Mutating a nanobody against a DUF1059 domain-containing protein

The target, a DUF1059 domain-containing protein from a Xanthomonadales bacterium: MKSMTCRDLGGACDLAFTGERFEEIEAQSKAHGMDMFRAQDPAHLQAMSAMRKLMENPEQMAEWYEGKRREFEAL

The starting nanobody, numbered sequentially along its chain, as is the target: QVQLQESGGGLVQAGGSLRLSCAVSGIPIWKAVMYWYRQAPGKQRELVAIIISEILKIYADSAKGRFTISRDNTKNTVYLQMDNLKPEDTAVYYCNALYSGTRYWGQGTQVTVSS

Folding the sequences together gives this model.
Amino acid sequence: MKSMTCRDLGGACDLAFTGERFEEIEAQSKAHGMDMFRAQDPAHLQAMSAMRKLMENPEQMAEWYEGKRREFEAL
Amino acid sequence: QVQLQESGGGLVQAGGSLRLSCAVSGIPIWKAVMYWYRQAPGKQRELVAIIISEILKIYADSAKGRFTISRDNTKNTVYLQMDNLKPEDTAVYYCNALYSGTRYWGQGTQVTVSS
Repeated sequence: MKSMTCRDLGGACDLAFTGERFEEIEAQSKAHGMDMFRAQDPAHLQAMSAMRKLMENPEQMAEWYEGKRREFEAL
Repeated sequence: QVQLQESGGGLVQAGGSLRLSCAVSGIPIWKAVMYWYRQAPGKQRELVAIIISEILKIYADSAKGRFTISRDNTKNTVYLQMDNLKPEDTAVYYCNALYSGTRYWGQGTQVTVSS
């Protein structure tokens, strides 16, 4: 069972996501992000905006994702 | 070692459809980011589509609404379904994998769309 936080994935807090596969981490992170968007949490909105700018290029988004998968696999 | 083999290209009339396949060996495609690129004669290679995960797929503007990227993890194969083909889609189509920081390329498959 491996752990990564919201902040590890470009978010704004230390909420931990756990799983044996990176896809489980991805799903938890997405669900948390949706909750923060619905709540209009300022810190998470700011993090989402910064992340959106980084990912305006599709190939940059893909490389970022693959990098996070590598971090997960190394844990 | 890692190999990517494209297939499914050919000659097709405008408005027709083709499904390209990229059979992958040496890496599990569900741990990779998989790409389709194309290159027409005399032009730079351009991105067509990316499948990042089951919930994250990205398409170039030229492909949106007409092309669909998908994968079958049990066959370790990525697909590009191309519908409503146009002569400007004529190109060599390449699949590409990003896995553990390394990019791997296939040899390409020719798609020719006649008017």

All structures and binding outcomes described here are computed, not measured.

1. The first design mutates the nanobody from W to D at position 30, K to R at 31, K to I at 57 and Y to V at 99. Predicted binding is about the same, so the starting design is kept. Position 30 still hydrogen-bonds to target R69 through backbone, while R31 turns a faint contact into a salt bridge with target E73. Position 57 has no steady contact with either side chain, and position 99 only grazes target E66.

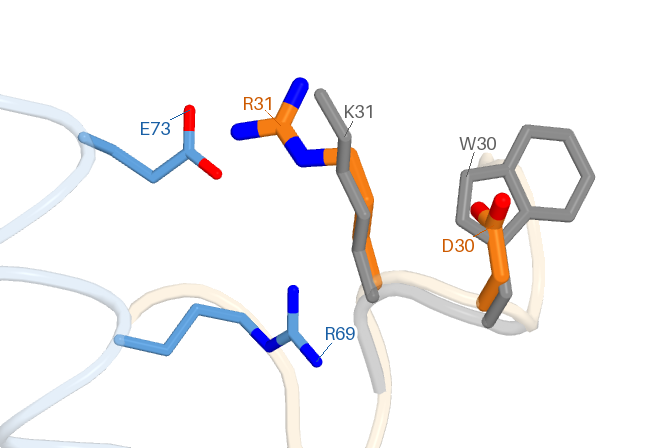
W to D at position 30 and K to R at 31 near target R69 and E73, with old side chains gray, new ones orange and target residues blue. Dashes in these pictures mark polar contacts in a single prediction; the text follows the consensus of the predictions, so the two can differ.

2. Mutating Y to G at position 35, in CDR1, is expected to help. The tyrosine packed against target A62, whereas glycine makes no steady contact. The binder's V33 and L98 now reach A62 and its I50 lets go, so removing the ring may allow neighboring side chains to settle more closely on the helix. This becomes the best design so far.

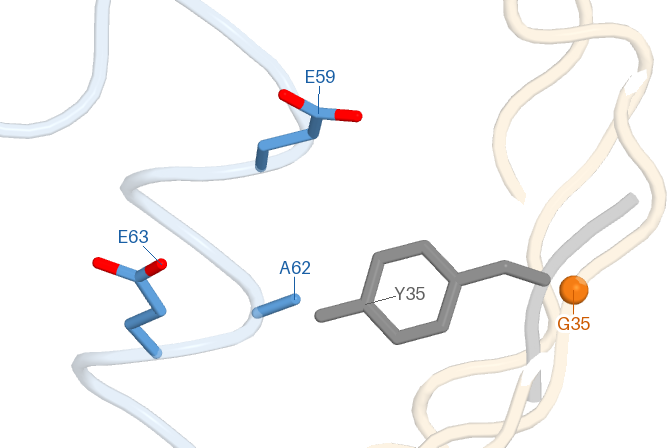
Y to G at position 35, with target E59, A62 and E63.

3. With I to M at position 52, in CDR2, the nanobody is predicted to bind more tightly. Methionine keeps the packing on target M61 and Y65 but gives up A62, and the binder's L56 replaces S53 against Y65. A flexible, unbranched side chain plausibly fits this nonpolar patch better. The mutation is carried forward, alongside G35.

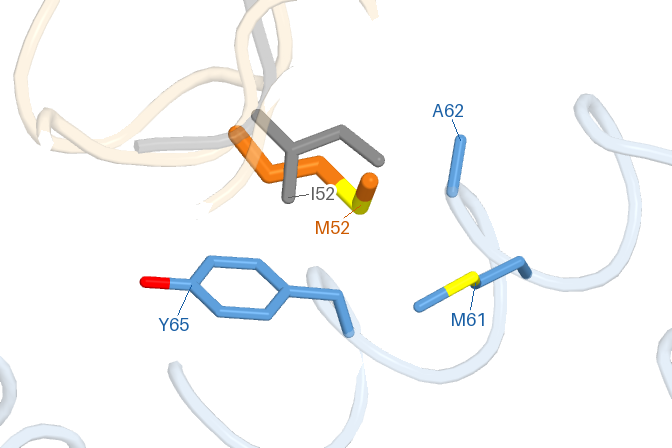
I to M at position 52, with target M61, A62 and Y65.

4. L to N at position 98, in CDR3, is strongly disfavored by the calculation. Leucine lay against target A62, E63 and E66, but asparagine only brushes the two glutamates. The binder's V33 also loses A62, and G101 loses its backbone hydrogen bond to E66. New bonds from binder M52 to target Y65 and binder R71 to target E23 do not compensate, suggesting that nonpolar packing at 98 matters more.

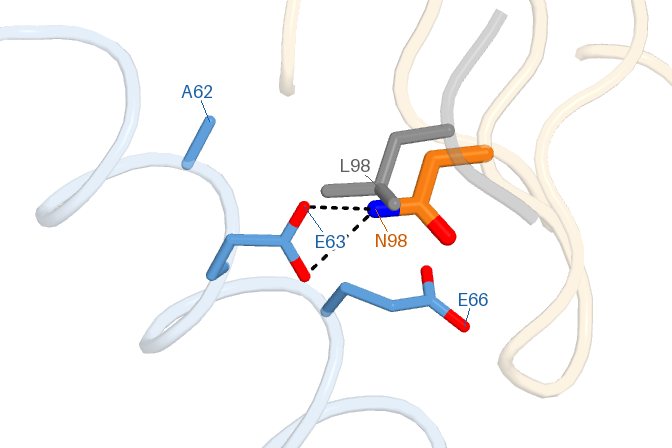
L to N at position 98, with target A62, E63 and E66.

5. Changing L to T at position 56 leaves predicted binding essentially level with the best design so far. Packing on target M61 and Y65 gives way to hydrogen bonds with target E26 and K30. The binder's I55 gains contacts with target A27 and K30, and its R71 pairs with E23. These polar gains appear to balance the lost packing, and L56 stays.

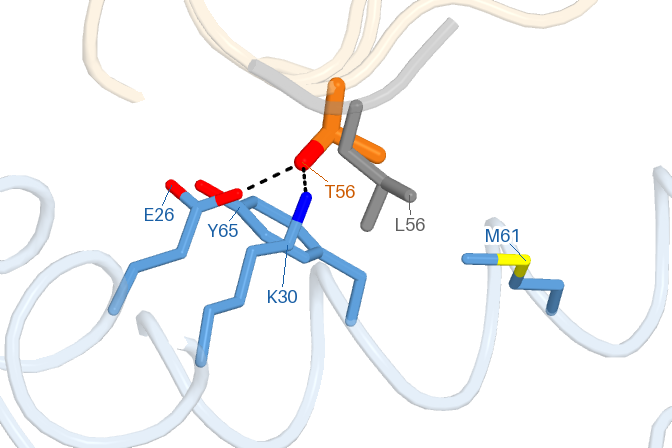
L to T at position 56, with target E26, K30, M61 and Y65.

6. The design with L to Q at position 98 is expected to be a much weaker binder. Glutamine is longer than asparagine, yet it makes only glancing contact with target A62, E63 and E66, where leucine packed. Since no other contact is lost, the likely cost is the replacement of a hydrophobic group with an amide.

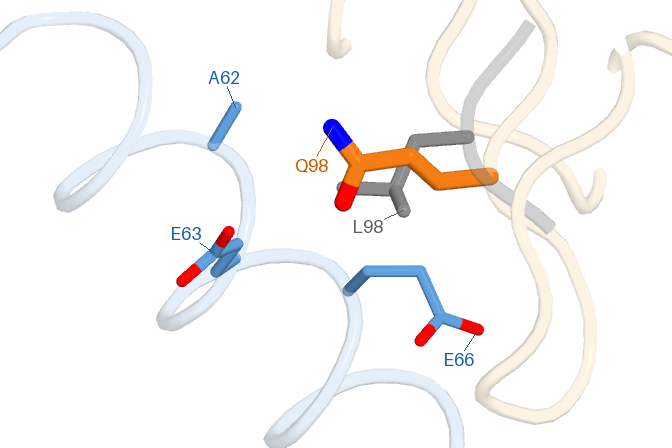
L to Q at position 98, with target A62, E63 and E66.

7. Combining L to I at position 56, L to N at 98, S to N at 100 and G to I at 101 is expected to hurt greatly. The complex cannot be modelled reliably, so the fate of L56's packing and the backbone bonds from positions 100 and 101 to target E66 is unknown. N98 was damaging alone and may be enough to explain the result.

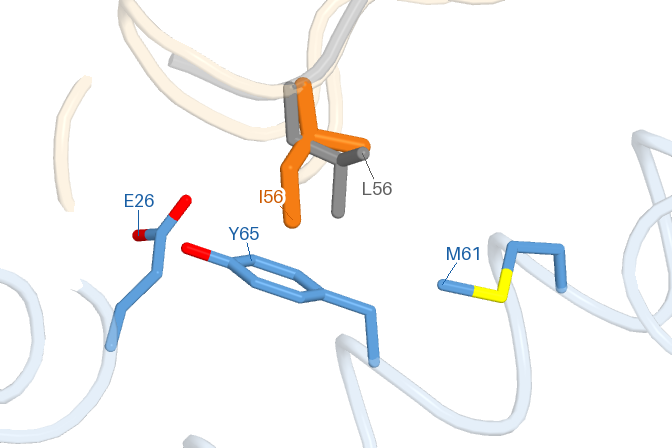
L to I at position 56, with target E26, M61 and Y65.

8. The mutations I to G at position 50, L to K at 98, Y to F at 99 and S to T at 100 give a design predicted to bind far more weakly. Its placement on the target is uncertain. It removes both I50, which rested on target P58, and the leucine that covered A62, E63 and E66. Lysine might seem suited to those glutamates, but its own effect cannot be separated here.

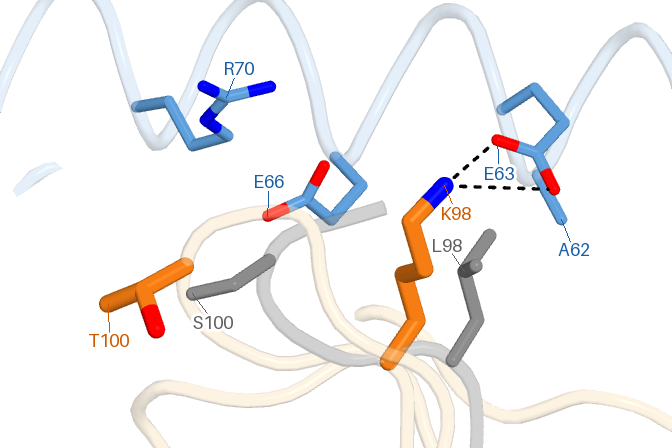
L to K at position 98 and S to T at 100, with target A62, E63, E66 and R70.

9. S to M at position 53, L to V at 56, I to P at 58 and Y to G at 99 are together heavily disfavored by the calculation. M53 packs on target E26 and Y65 but cannot make serine's hydrogen bond to E26, and the shorter V56 hardly reaches M61. The new proline keeps isoleucine's contacts, and position 99 remains marginal. Although binder I50 gains target E59, I55 loses E26, L98 loses A62 and G101 loses its bond to E66. The loosening is too widespread to assign to one mutation.

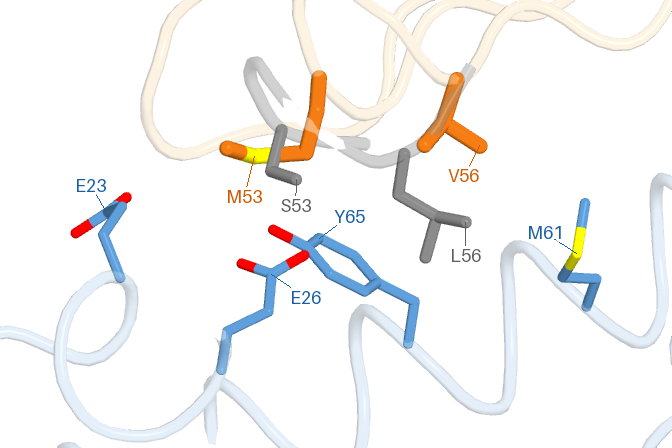
S to M at position 53 and L to V at 56, with target E23, E26, M61 and Y65.

10. Replacing V with G at position 33 is expected to hurt considerably. Valine packed on target A62 and E66, and glycine holds neither. The backbone bond from binder G101 to E66 also disappears, while binder R71 gains a salt bridge to target E23. Valine probably both fills space against the helix and supports the neighboring CDR3.

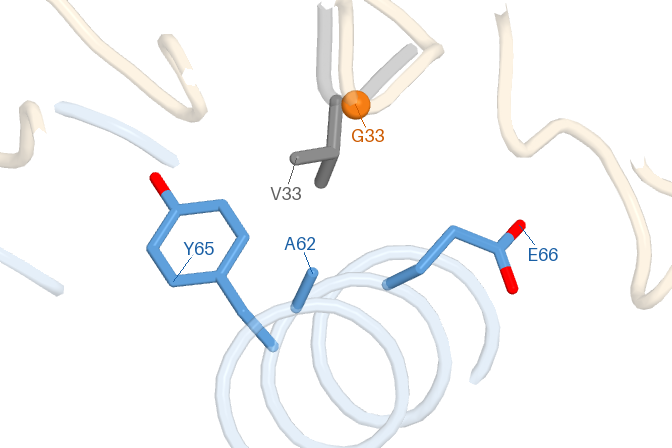
V to G at position 33, with target A62, Y65 and E66.

11. Y to F at position 99 makes little difference to predicted binding. Either ring only skims target E66, so the tyrosine hydroxyl seems to contribute little. The best design so far keeps Y99.

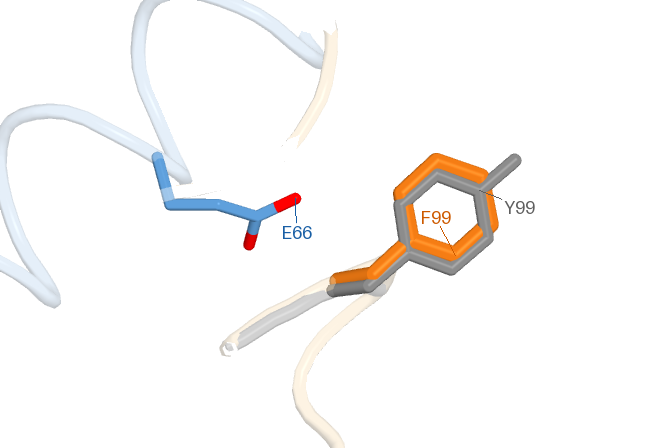
Y to F at position 99, with target E66.

12. With W to K at position 30, the calculation shows no real preference. The backbone hydrogen bond to target R69 fades, leaving slight contact with E23 and R69. Neither that bond nor the large ring appears essential, and the mutation is not kept.

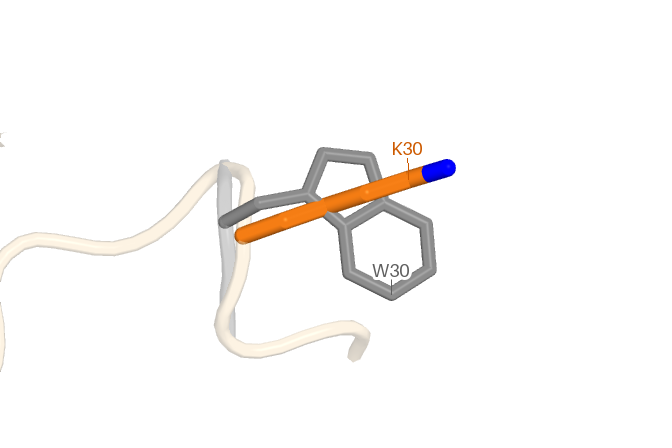
W to K at position 30, with no target residue near enough to be drawn.

13. A mutation from W to F at position 30 is expected neither to help nor to hurt. The backbone bond to target R69 persists. Acidic, basic and aromatic replacements have now all been tolerated, as fits a side chain with little role at the interface. W30 remains.

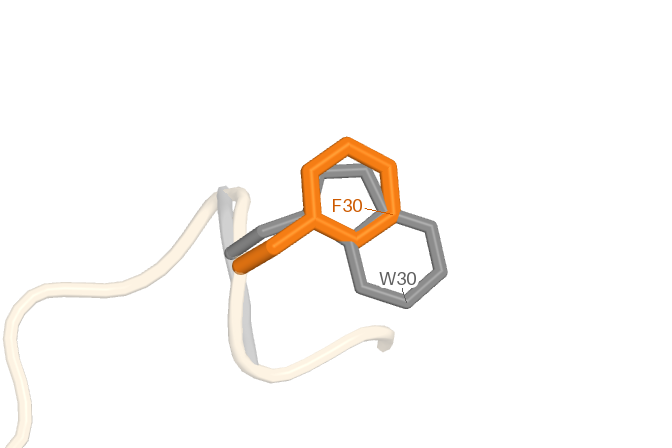
W to F at position 30, where no target residue lies close enough to show.

14. The design with Y to K at position 99 is predicted to bind about as tightly as the best design so far, and is not adopted. Lysine comes near target E66 and E73 without forming a salt bridge, and binder M52 gains a backbone hydrogen bond to target Y65. A positive charge merely close to acidic residues seems to offer little.

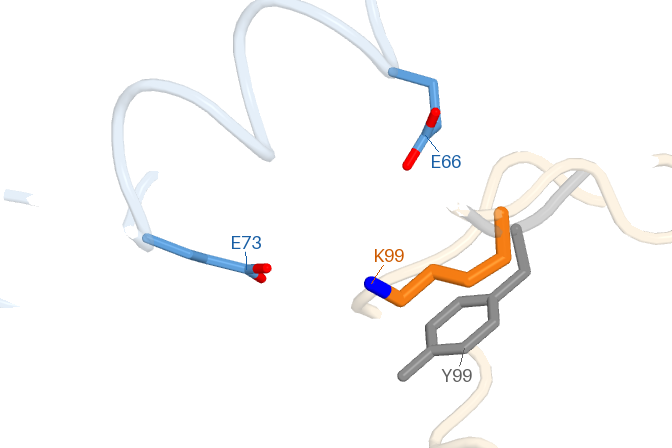
Y to K at position 99, with target E66 and E73.

15. V to Y at position 33 yields what is expected to be a far weaker binder. No dependable arrangement of the complex emerges, so the new contacts are unknown. Tyrosine may be too large for the space valine occupies against target A62 and E66. Taken with the glycine result, this suggests a narrow size requirement.

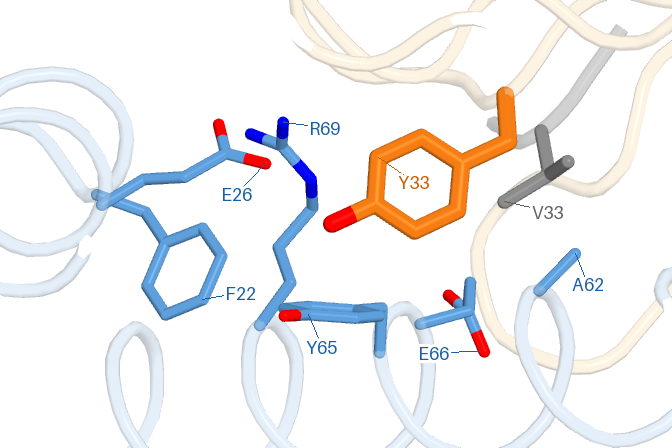
V to Y at position 33, with target F22, E26, A62, Y65, E66 and R69.

16. Mutating W to D at position 30, K to R at 31, M to R at 52 and S to G at 100 is predicted to weaken binding sharply. The model gives no trustworthy placement. Because D30 and R31 were tolerated in the first design, suspicion falls on the other two. Arginine puts a charge where methionine packed on target M61 and Y65, and glycine may loosen the backbone that bonds to E66.

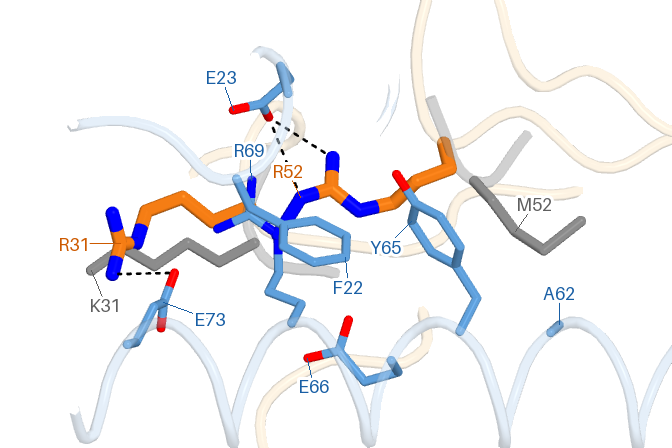
M to R at position 52 and K to R at 31, with target F22, E23, A62, Y65, E66, R69 and E73.

17. L to Y at position 98 is disfavored by the calculation, though less severely than either amide. The ring still packs on target E63 and E66 but misses A62, and binder G101 loses its backbone bond to E66. Tyrosine probably supplies some of the needed nonpolar surface in a less suitable shape, so leucine stays.

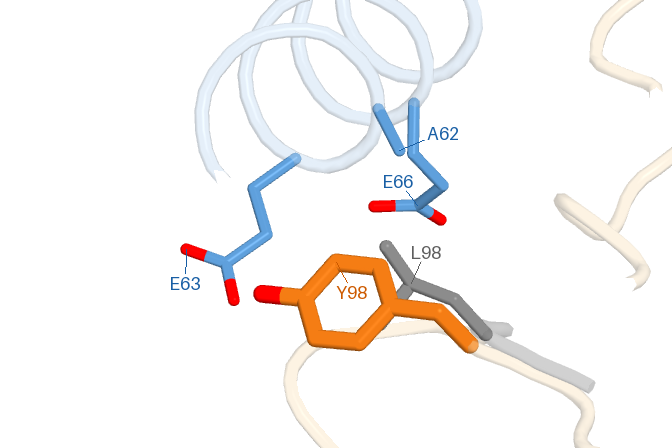
L to Y at position 98, with target A62, E63 and E66.

18. With I to Q at position 50, S to R at 53, I to S at 55 and Y to M at 99, the nanobody is predicted to bind much more weakly. The modelled complex is too uncertain to give contacts. Position 99 has been tolerant, so the likelier cause lies in CDR2, where I50 packed on target P58 and both S53 and I55 engaged E26.

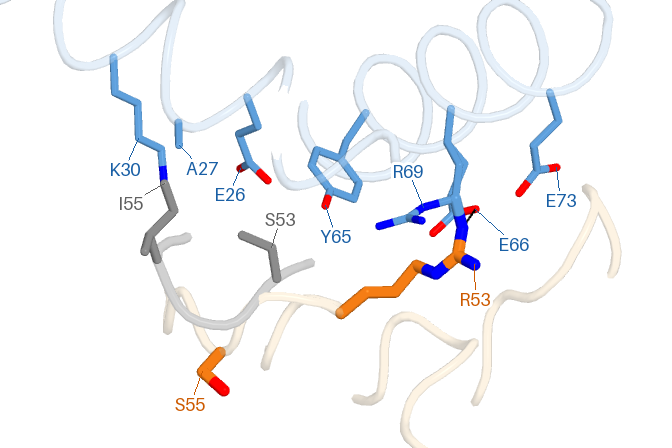
S to R at position 53 and I to S at 55, with target E26, A27, K30, Y65, E66, R69 and E73.

19. The combination of G to Y at position 35, I to F at 58, S to Q at 100 and R to H at 103 is expected to help, and becomes the best design so far. The restored Y35 takes over target A62 from V33 and L98. F58 packs on target P58 but no longer on M61, Q100 keeps the backbone bond to E66, and H103 replaces a salt bridge to E63 with a hydrogen bond. Binder L47 gains packing on target E59 as Y37 loses it. These exchanges do not clearly explain the gain, and no single mutation can be credited.

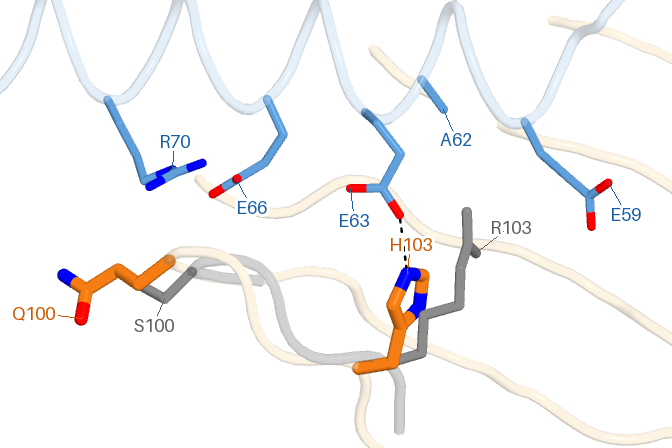
S to Q at position 100 and R to H at 103, with target E59, A62, E63, E66 and R70.

Design 19 is the best overall. It differs from the start by M52, F58, Q100 and H103, has a confidently modelled interface, and is predicted to bind far more tightly.

Its sequence is: QVQLQESGGGLVQAGGSLRLSCAVSGIPIWKAVMYWYRQAPGKQRELVAIIMSEILKFYADSAKGRFTISRDNTKNTVYLQMDNLKPEDTAVYYCNALYQGTHYWGQGTQVTVSS

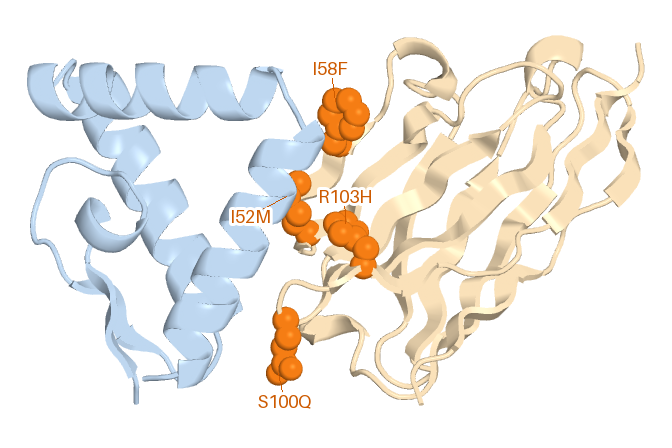
The final complex, with the target pale blue, the nanobody pale orange and side chains that differ from the start as orange spheres.

For this target, the predictions favor well-fitted nonpolar packing along the helix from P58 to E66, despite its many glutamates. The binder's positions 33 and 98 are the most clearly sensitive. Position 33 favors a compact valine over either glycine or tyrosine, and position 98 favors leucine over amides or an aromatic ring. Methionine is preferred to isoleucine at 52, against target M61 and Y65, while hydrophobic L47, I50 and F58 cover target P58. Position 35 may depend on its surroundings, since glycine is favored as a single mutation but the best design carries tyrosine.

Polar contacts border this core in the final model: binder Y37 to target E59, S53 to E26, H103 to E63, K31 to E73, and backbone bonds from positions 100 and 101 to E66. Positions 30 and 99 accept varied side chains, and 56 accepts either leucine packing or threonine hydrogen bonding. The predictions argue against hollowing out or overfilling position 33, making position 98 polar, or changing several of the CDR2 contacts at once. Extra salt bridges at the edge bring no evident gain and do not make up for lost packing in the center.